Lecture notes: a nanobody on the edge of a bacterial sorting domain

The chemical problem here is a mixed surface. The target is a secretion system C-terminal sorting domain from an unclassified Bacteroidota bacterium, a small domain built largely of β strands. The binding site joins a nonpolar stretch of strand, rich in isoleucine, leucine and phenylalanine, to a loop containing a glycine. Charged side chains sit close by. A binder must cover the nonpolar part, follow the loop, and give the charges partners.

Structures and outcomes alike are computed, not measured: every effect described here rests on how a structure prediction model scores the interface. Whether any of these designs really binds is unknown.

Target sequence: MALSPNPALNVVKVLNAQEVERVVFYDTLGRKLASFTQDFETLEISNLPKGILLVEIGTLQGQTEIFKLLKI

The binder is a nanobody, numbered sequentially from its first residue rather than by an antibody scheme.

Starting binder sequence: QVQLVESGGGLVQPGGSLRLSCAASGFTGSIIFMGWYRQAPGKQRELVARFWVGGGTNYADSVKGRFTISGDNAKNTVYLQMNSLKPEDTAVYYCNALIESAVDPFDINQYWGQGTQVTVSS

Here is the predicted structure of the unmutated complex.
């Protein structure tokens, strides 16, 4: 799985998202900024703060991965 | 090389308590979070609790009110106080940390401990 584009301005897509059940965005202080349970090809992030965001992707199989995203 | 060392696992009766510890070493950057996942036989690994150095916490619904995560940022150590333990809590508990590089803020990586067994059985 991967996120595209990175850096991202308004929208990000989860690549190879067939097993994804949730995507959660955090700042580096642990504040939850957004949570998505569908439409992983078009995650709307225009209202999230600029800078480094941490993106947690959870799968139907119970795997959890953390990705870095630069929001511009 | 980053090392996460867990301790505090063991055998306990239902209703009992355990306290897990995990200390991180071997890095030059900054810890963003430390936490615990668990994996029972035949089940997938699941998040139990996460402690963010910035002050936030996350808990699985199944442990809310029974488990408390805390950290000592000066010691790069996280603790999991597990109260009112149930047979369903039996699992290998893995320490997890997200650490950013001291030289490149985009170089952020996840690390895992070797795991500590918690068994809740009469």

In the starting model, the binder's CDR2 residue W52 covers the target loop at Y26, T28, L29 and G30 and also reaches L54, while R50 forms a salt bridge with the target's E56. From CDR3, L98 packs against L54, F106 against I52 and L70, and I108 against I52 and K68. Mutations are tried on the running best, and a variant is carried forward only if it is predicted to do better.

The first variant carries W52Y, which trades the large ring system on the target loop for a smaller ring with a hydroxyl. W52Y is predicted to make binding stronger, and it becomes the running best. Y52 keeps only L29 and G30, so its own contacts do not explain the gain. Elsewhere, the binder's Q44 and N58 now hydrogen-bond to the backbone of L60 and G30, and E100 forms a salt bridge with K68. These polar contacts may compensate for the lost packing.

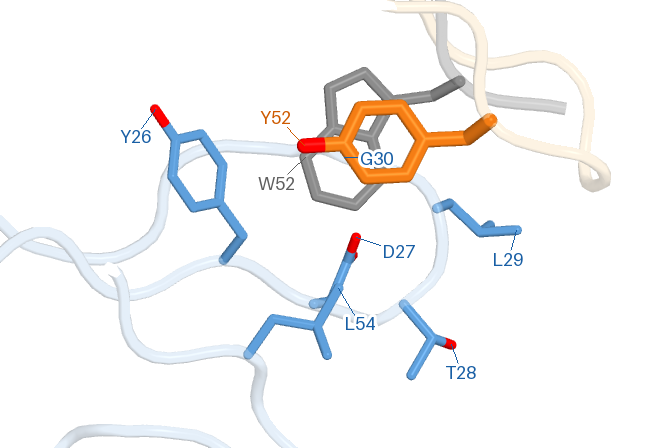
W52Y beside target residues Y26, T28, L29, G30 and L54, with the old side chain in gray, the new one in orange and the target in blue. The close-ups each come from a single predicted structure, whose polar contacts are dashed; the text follows the consensus of the predictions, so the two can differ.

The next variant combines three CDR3 mutations: L98Y, E100D and F106Y. In the running best, L98 packs on the target's I66, E100 pairs with K68, and F106 covers I52, K68 and L70. The binder bearing L98Y, E100D and F106Y underperforms the running best by a wide margin in the prediction, so it is dropped. The model does not place this binder reliably, which leaves no new contacts to read. One possible cause is the added polarity of two tyrosine hydroxyls near nonpolar target side chains.

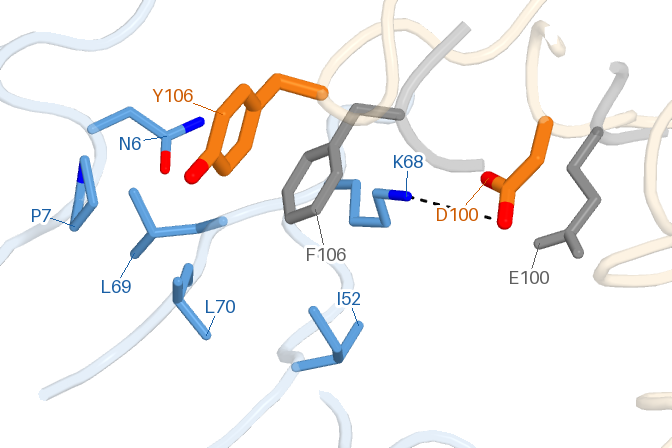
F106Y and E100D beside target residues I52, K68, L69 and L70.

A change is made to the binder: Y52T, F106W and I108L. Until now Y52 has rested on L29 and G30, F106 on I52, K68 and L70, and I108 on the target's I66, F67 and K68. The predicted outcome for binding is a steep decline, and the running best stays. W106 keeps its contacts and adds L69, while T52 touches only L29, with a side-chain hydrogen bond to its backbone. L108 loses I66, and N58 loses its bond to G30. The missing aromatic ring at 52 may contribute, but the three mutations cannot be separated.

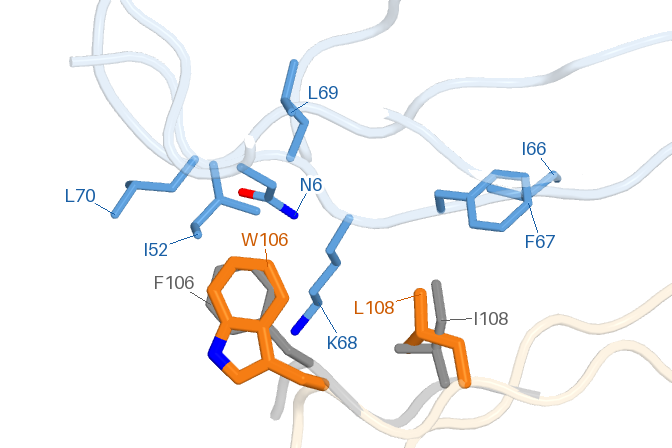
F106W and I108L beside target residues I52, I66, F67, K68, L69 and L70.

I108N is tested alone. It replaces a branched nonpolar side chain, packed on the target's I66, F67 and K68, with a polar amide. In our computational screen, I108N is predicted to weaken binding severely, and it is not kept. N108 holds no steady contact with the target. Its neighbors shift too: L98 moves from I66 to L54, and F106 lets go of I52. The likely reason is polarity, since an amide is a poor match for a nonpolar patch.

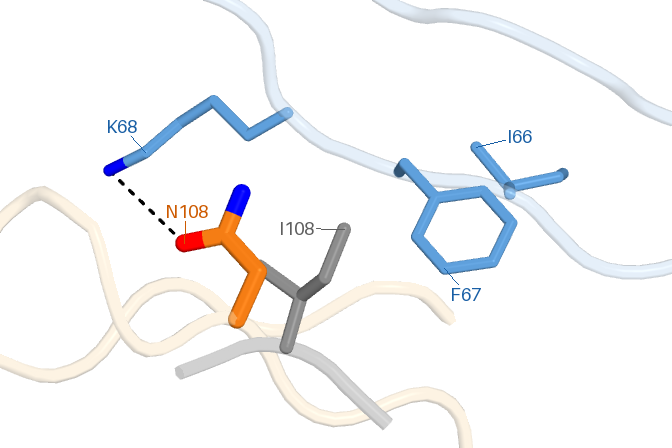
I108N beside target residues I66, F67 and K68.

G56N is also a single mutation. G56, in CDR2, has no side chain and only grazes the target's L29. G56N is predicted to make binding much weaker, so the running best stands. Yet N56 gains contacts: it packs on L29 and its side chain hydrogen-bonds to that residue's backbone. The contacts therefore do not explain the result. Perhaps a side chain of this size is simply unwelcome where glycine had none.

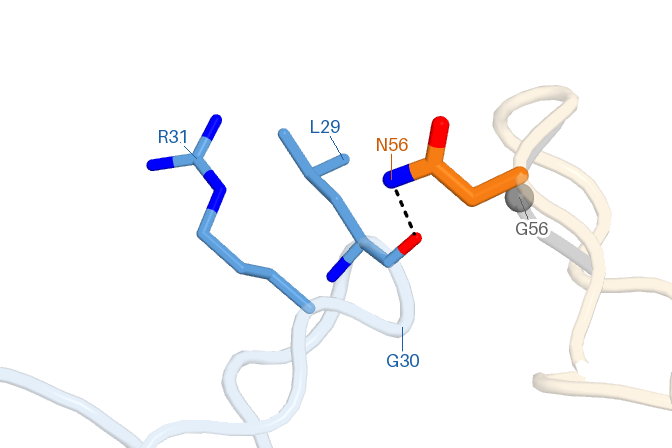
G56N beside target residues L29, G30 and R31.

The next variant brings together P105Y, F106V and Q110E. P105 contributes a backbone hydrogen bond to the target's K68, F106 packs on I52, K68 and L70, and Q110 packs on I66 while its side chain bonds to the backbone of T64. The binder bearing P105Y, F106V and Q110E falls far short of the running best in the prediction and is set aside. Its pose is too uncertain to interpret. Valine offers much less nonpolar surface than phenylalanine, which may be part of the loss.

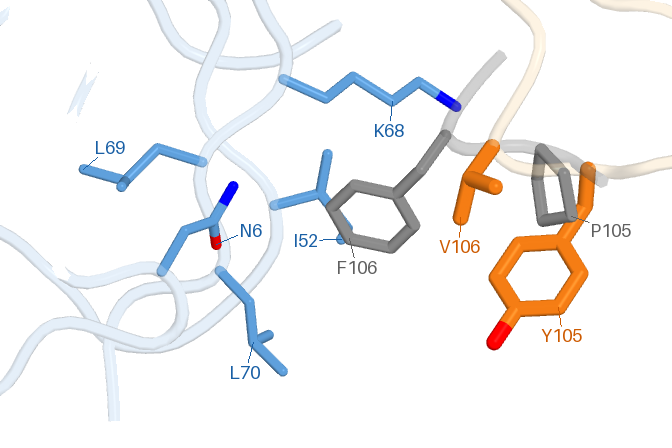
F106V and P105Y, laid onto the earlier design's pose, beside target residues I52, K68, L69 and L70.

A change is made to the binder: R50M, F106Q and Q110I. The old R50 forms a salt bridge with the target's E56, F106 covers I52, K68 and L70, and Q110 touches I66 and bonds to the backbone of T64. The predicted outcome for binding is a large decline, and the design from before is retained. No trustworthy arrangement emerges for the new side chains. Methionine is uncharged and cannot replace the salt bridge, a plausible but unisolated cost.

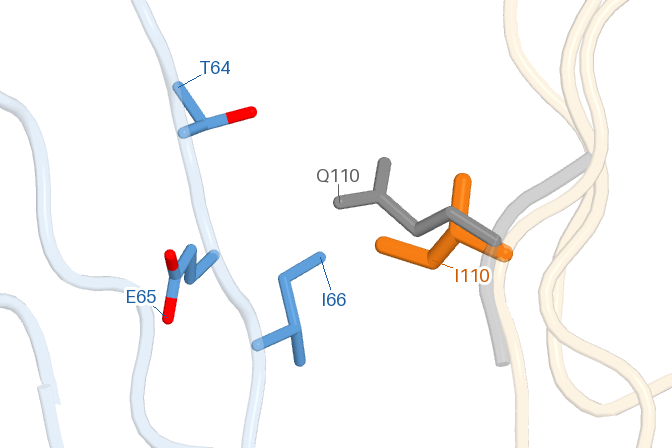
Q110I, laid onto the earlier design's pose, beside target residues T64, E65 and I66.

Another variant joins I32F, Y52L and P105S. I32, in CDR1, makes only slight contact with the target's L54 and K68; Y52 packs on L29 and G30; P105 supplies its backbone bond to K68. In our computational screen, I32F, Y52L and P105S together are predicted to weaken binding strongly, and none is carried forward. The model gives no dependable view of the altered interface. Leucine is nonpolar but not aromatic, so losing the ring over the loop may matter here.

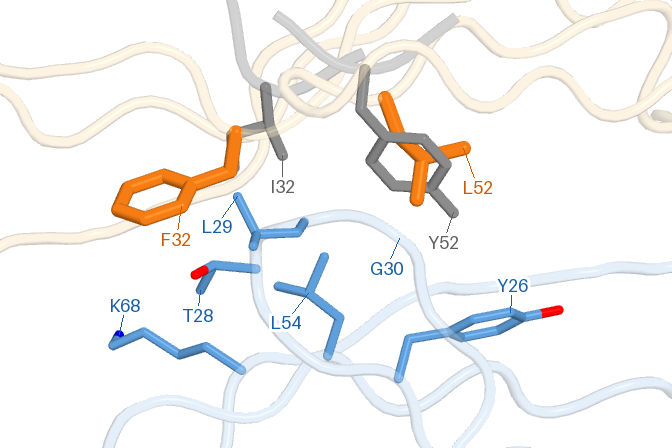
Y52L and I32F beside target residues Y26, T28, L29, G30, L54 and K68.

Next come Y52F, G54E and F106W. Y52 rests on the target's L29 and G30, G54 has no steady contact, and F106 packs on I52, K68 and L70. Y52F, G54E and F106W together are predicted to make binding stronger, and all three enter the running best. F52 keeps the same two contacts, E54 just reaches L29, and W106 adds L69. G56 also gains a backbone-to-backbone hydrogen bond with L29. The larger aromatic surface of W106 may help, though F106W also appeared in a variant that did badly, so it cannot take the credit alone.

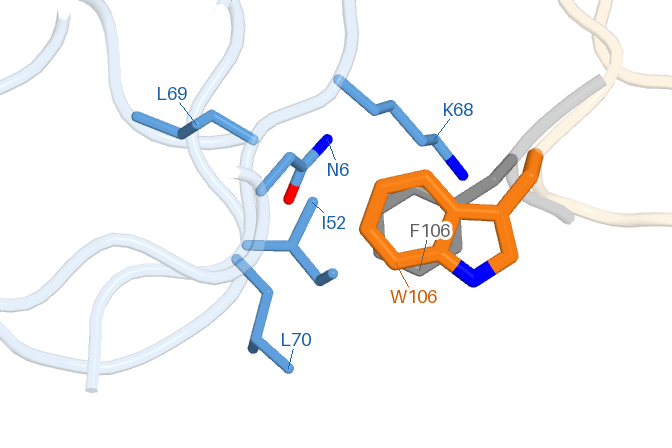
F106W beside target residues I52, K68, L69 and L70.

On this new background, a variant carries G56S, L98D and P105H. G56 has its backbone bond to the target's L29, L98 packs on L54 and I66, and P105 has its backbone bond to K68. The binder bearing G56S, L98D and P105H is predicted to underperform the running best heavily, and it is rejected. S56 and H105 keep those backbone bonds, and S56 adds a side-chain bond to the backbone of L29. D98, however, retains only a faint touch on I66. A negative charge facing nonpolar side chains is the likeliest problem.

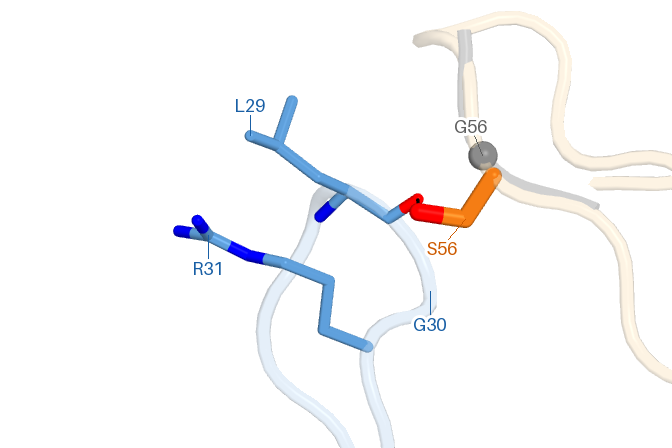
G56S beside target residues L29, G30 and R31.

A change is made to the binder: I32N, R50Y and I108L. I32 lightly touches the target's L54 and K68, R50 hydrogen-bonds to Y26 and pairs with E56, and I108 packs on I66, F67 and K68. The predicted outcome for binding is a marked decline, leaving the running best as it was. The new contacts cannot be read with any confidence. Tyrosine lacks arginine's positive charge, so E56 probably loses its partner, but the other two mutations may matter as well.

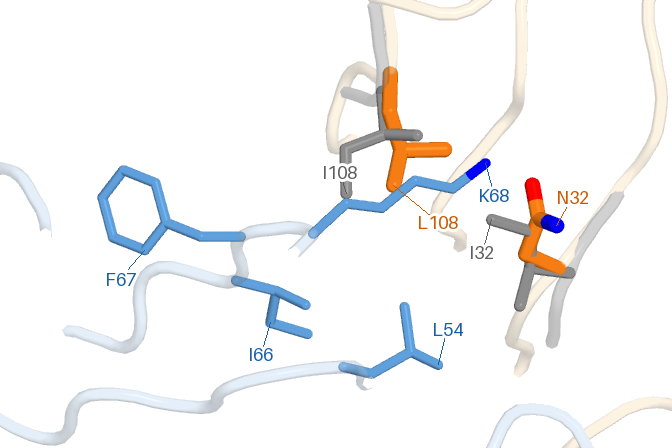
I108L and I32N, laid onto the earlier design's pose, beside target residues L54, I66, F67 and K68.

F52Y, E54D and P105E are tried together. F52 packs on the target's L29 and G30, E54 only brushes L29, and P105 makes its backbone bond to K68. In our computational screen, F52Y, E54D and P105E are predicted to weaken binding greatly, and the variant is discarded. The interface is not resolved well enough to say how. The first two mutations are chemically mild, and the earlier contacts offer no clear explanation.

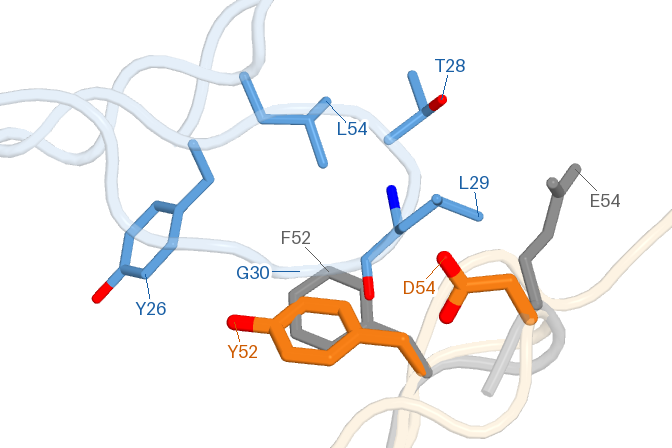
F52Y and E54D, laid onto the earlier design's pose, beside target residues Y26, T28, L29, G30 and L54.

L98F stands alone, replacing one nonpolar side chain with a larger, aromatic one. L98 packs on the target's L54 and I66. L98F is predicted to make binding far weaker, so leucine stays. F98 still touches both residues, but nearby I108 loses F67, and Q110 loses its hydrogen bond to the backbone of T64. The extra bulk may disturb these neighbors even though the direct contacts survive.

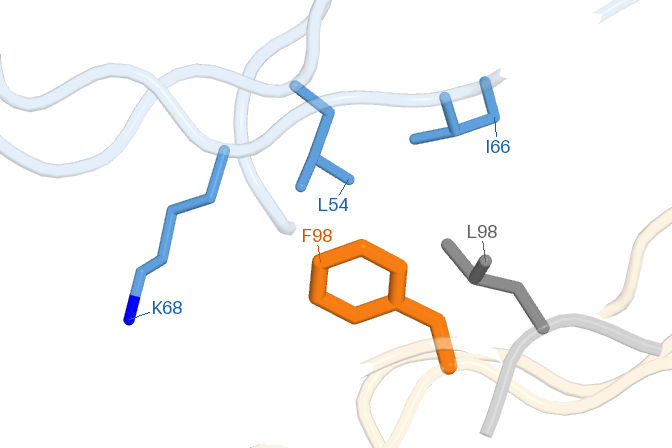
L98F beside target residues L54, I66 and K68.

The next variant carries F52W, V103G and D104N. F52 rests on the target's L29 and G30, while V103 and D104, both in CDR3, make no steady contact. The binder bearing F52W, V103G and D104N outperforms the running best in the prediction and replaces it. W52 now covers Y26, T28, L29, G30 and L54; G103 and N104 still do not touch the target. The broader ring system probably helps cover the loop, but the predicted gain belongs to the three mutations together.

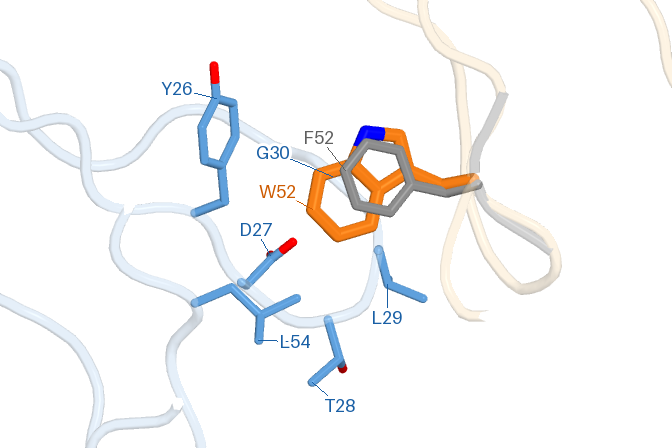
F52W beside target residues Y26, D27, T28, L29, G30 and L54.

A change is made to the binder: W52H, G55A and I108T. W52 spans the loop from the target's Y26 to G30 and reaches L54, G55 just meets L29, and I108 packs on I66, F67 and K68. The predicted outcome for binding is a sharp decline, and the running best is kept. The replacement side chains have no reliable placement. Histidine is smaller and more polar than tryptophan, which may leave the loop less well covered.

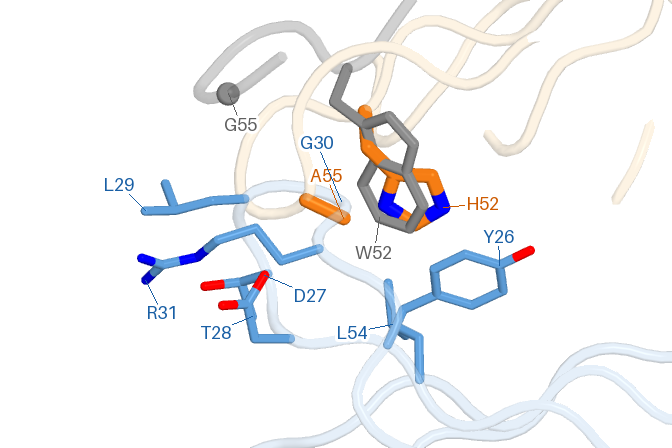
W52H and G55A, laid onto the earlier design's pose, beside target residues Y26, D27, T28, L29, G30, R31 and L54.

W52L, D107R and I108L form the next variant. W52 has its broad contact with the target's loop and L54, D107 has no steady contact, and I108 covers I66, F67 and K68. In our computational screen, W52L, D107R and I108L are predicted to weaken binding by a large amount, and they are not adopted. L108 keeps all three contacts and R107 gains none, but L52 is left with G30 alone. Q110 also loses I66. The smaller side chain at 52 is a reasonable suspect.

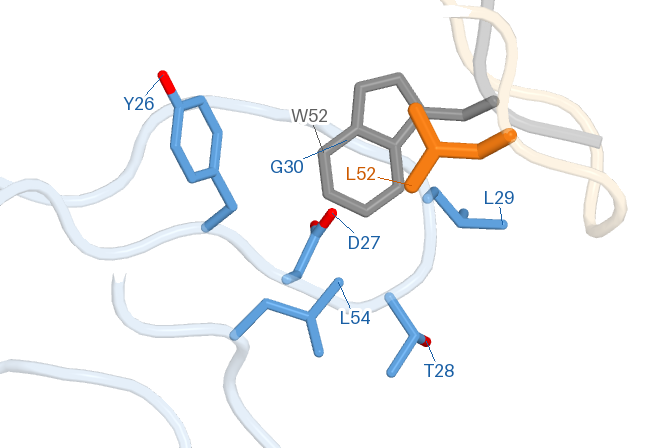
W52L beside target residues Y26, D27, T28, L29, G30 and L54.

R50L, W52T and N58I all fall in CDR2. R50 pairs with the target's E56, W52 covers the loop and L54, and the side chain of N58 hydrogen-bonds to the backbone of G30. R50L, W52T and N58I together are predicted to make binding much weaker, so the running best survives. The modelled pose is too unsure to show what replaces those contacts. Leucine and isoleucine cannot supply the lost salt bridge or side-chain hydrogen bond, a likely part of the cost.

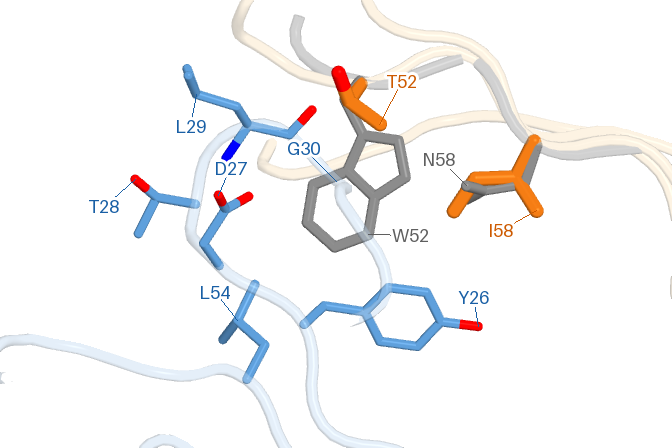
W52T and N58I, laid onto the earlier design's pose, beside target residues Y26, D27, T28, L29, G30 and L54.

Another variant combines W52Y, G56S and I108L. W52 covers the target's loop and L54, G56 has its backbone bond to L29, and I108 packs on I66, F67 and K68. The binder bearing W52Y, G56S and I108L trails the running best badly in the prediction and goes no further. Y52 keeps L29 and G30, S56 bonds to the backbone of L29 through its side chain instead, and L108 loses I66. Since W52Y was predicted to help in the starting design, tyrosine alone is not an obvious culprit; the altered nonpolar shape at 108 may contribute.

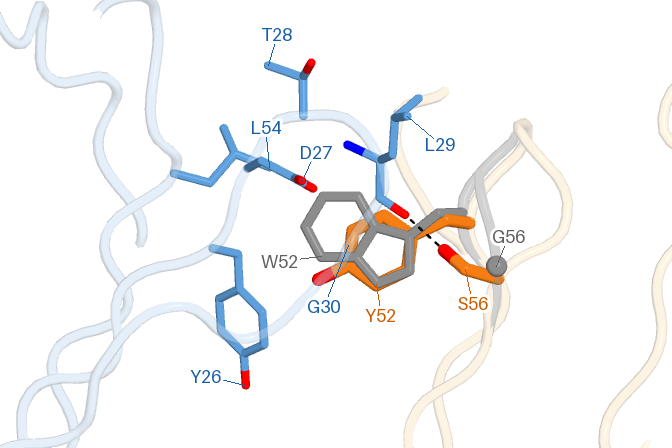
W52Y and G56S beside target residues Y26, D27, T28, L29, G30 and L54.

A change is made to the binder: W52L, V53T and I108L. W52 and I108 have the contacts just described, and V53 has no steady one. The predicted outcome for binding is a heavy decline, and the running best again holds. L52 reaches the target's T28, L29 and G30 but not Y26 or L54, and L108 loses I66. T53 remains out of contact. E54 gains a hydrogen bond to T28 and I32 gains L54, while G56 loses its backbone bond to L29. Reduced nonpolar coverage may outweigh the new contacts.

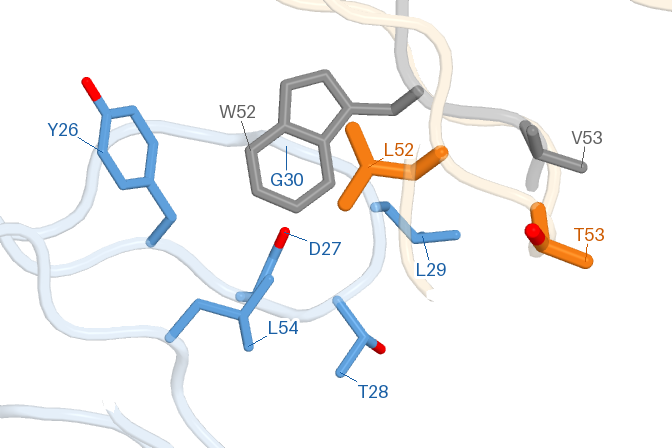
W52L and V53T beside target residues Y26, D27, T28, L29, G30 and L54.

The overall best is therefore the variant that introduced F52W, V103G and D104N. Position 52 is back to its original tryptophan, so the design differs from the start by G54E, V103G, D104N and F106W. Its predicted improvement over the start is large.

Final binder sequence: QVQLVESGGGLVQPGGSLRLSCAASGFTGSIIFMGWYRQAPGKQRELVARFWVEGGTNYADSVKGRFTISGDNAKNTVYLQMNSLKPEDTAVYYCNALIESAGNPWDINQYWGQGTQVTVSS

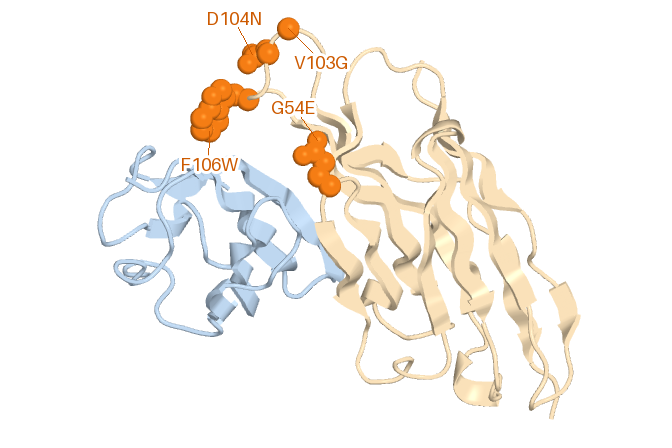
The whole final complex, with the target in pale blue, the binder in pale orange, and the side chains that differ from the start as orange spheres.

What does this target want from a binder? On the loop from Y26 to G30, the predictions favor an aromatic side chain at binder position 52. Tryptophan, tyrosine and phenylalanine each appear in a variant that was predicted to improve, and their order depends on the background. Leucine, threonine and histidine appear only in variants predicted to decline, always with other mutations. Position 56 is best left as glycine: asparagine alone was costly in the prediction, and serine fared badly in company.

On the nonpolar strand, the predictions favor isoleucine at 108 and leucine at 98. Asparagine at 108 and phenylalanine at 98 each did predicted harm alone, so both polarity and excess bulk can be costly. Leucine at 108 appeared only in declining combinations, which makes it doubtful rather than excluded. At 106 a large aromatic side chain looks suitable. Tryptophan is in the best design, although it also appeared in one poor variant.

For the polar contacts, the predictions favor keeping arginine at 50 to face E56, glutamate at 100 to face K68, asparagine at 58 to bond with G30, and glutamine at 110 to bond with T64. Proline at 105, whose backbone bonds to K68, is also worth keeping. Every replacement at these five positions came in a losing group, so their separate importance is unproven. The things to avoid are polar or charged side chains against the nonpolar strand, loss of the aromatic ring over the loop, and the assumption that an added contact must improve the predicted binding.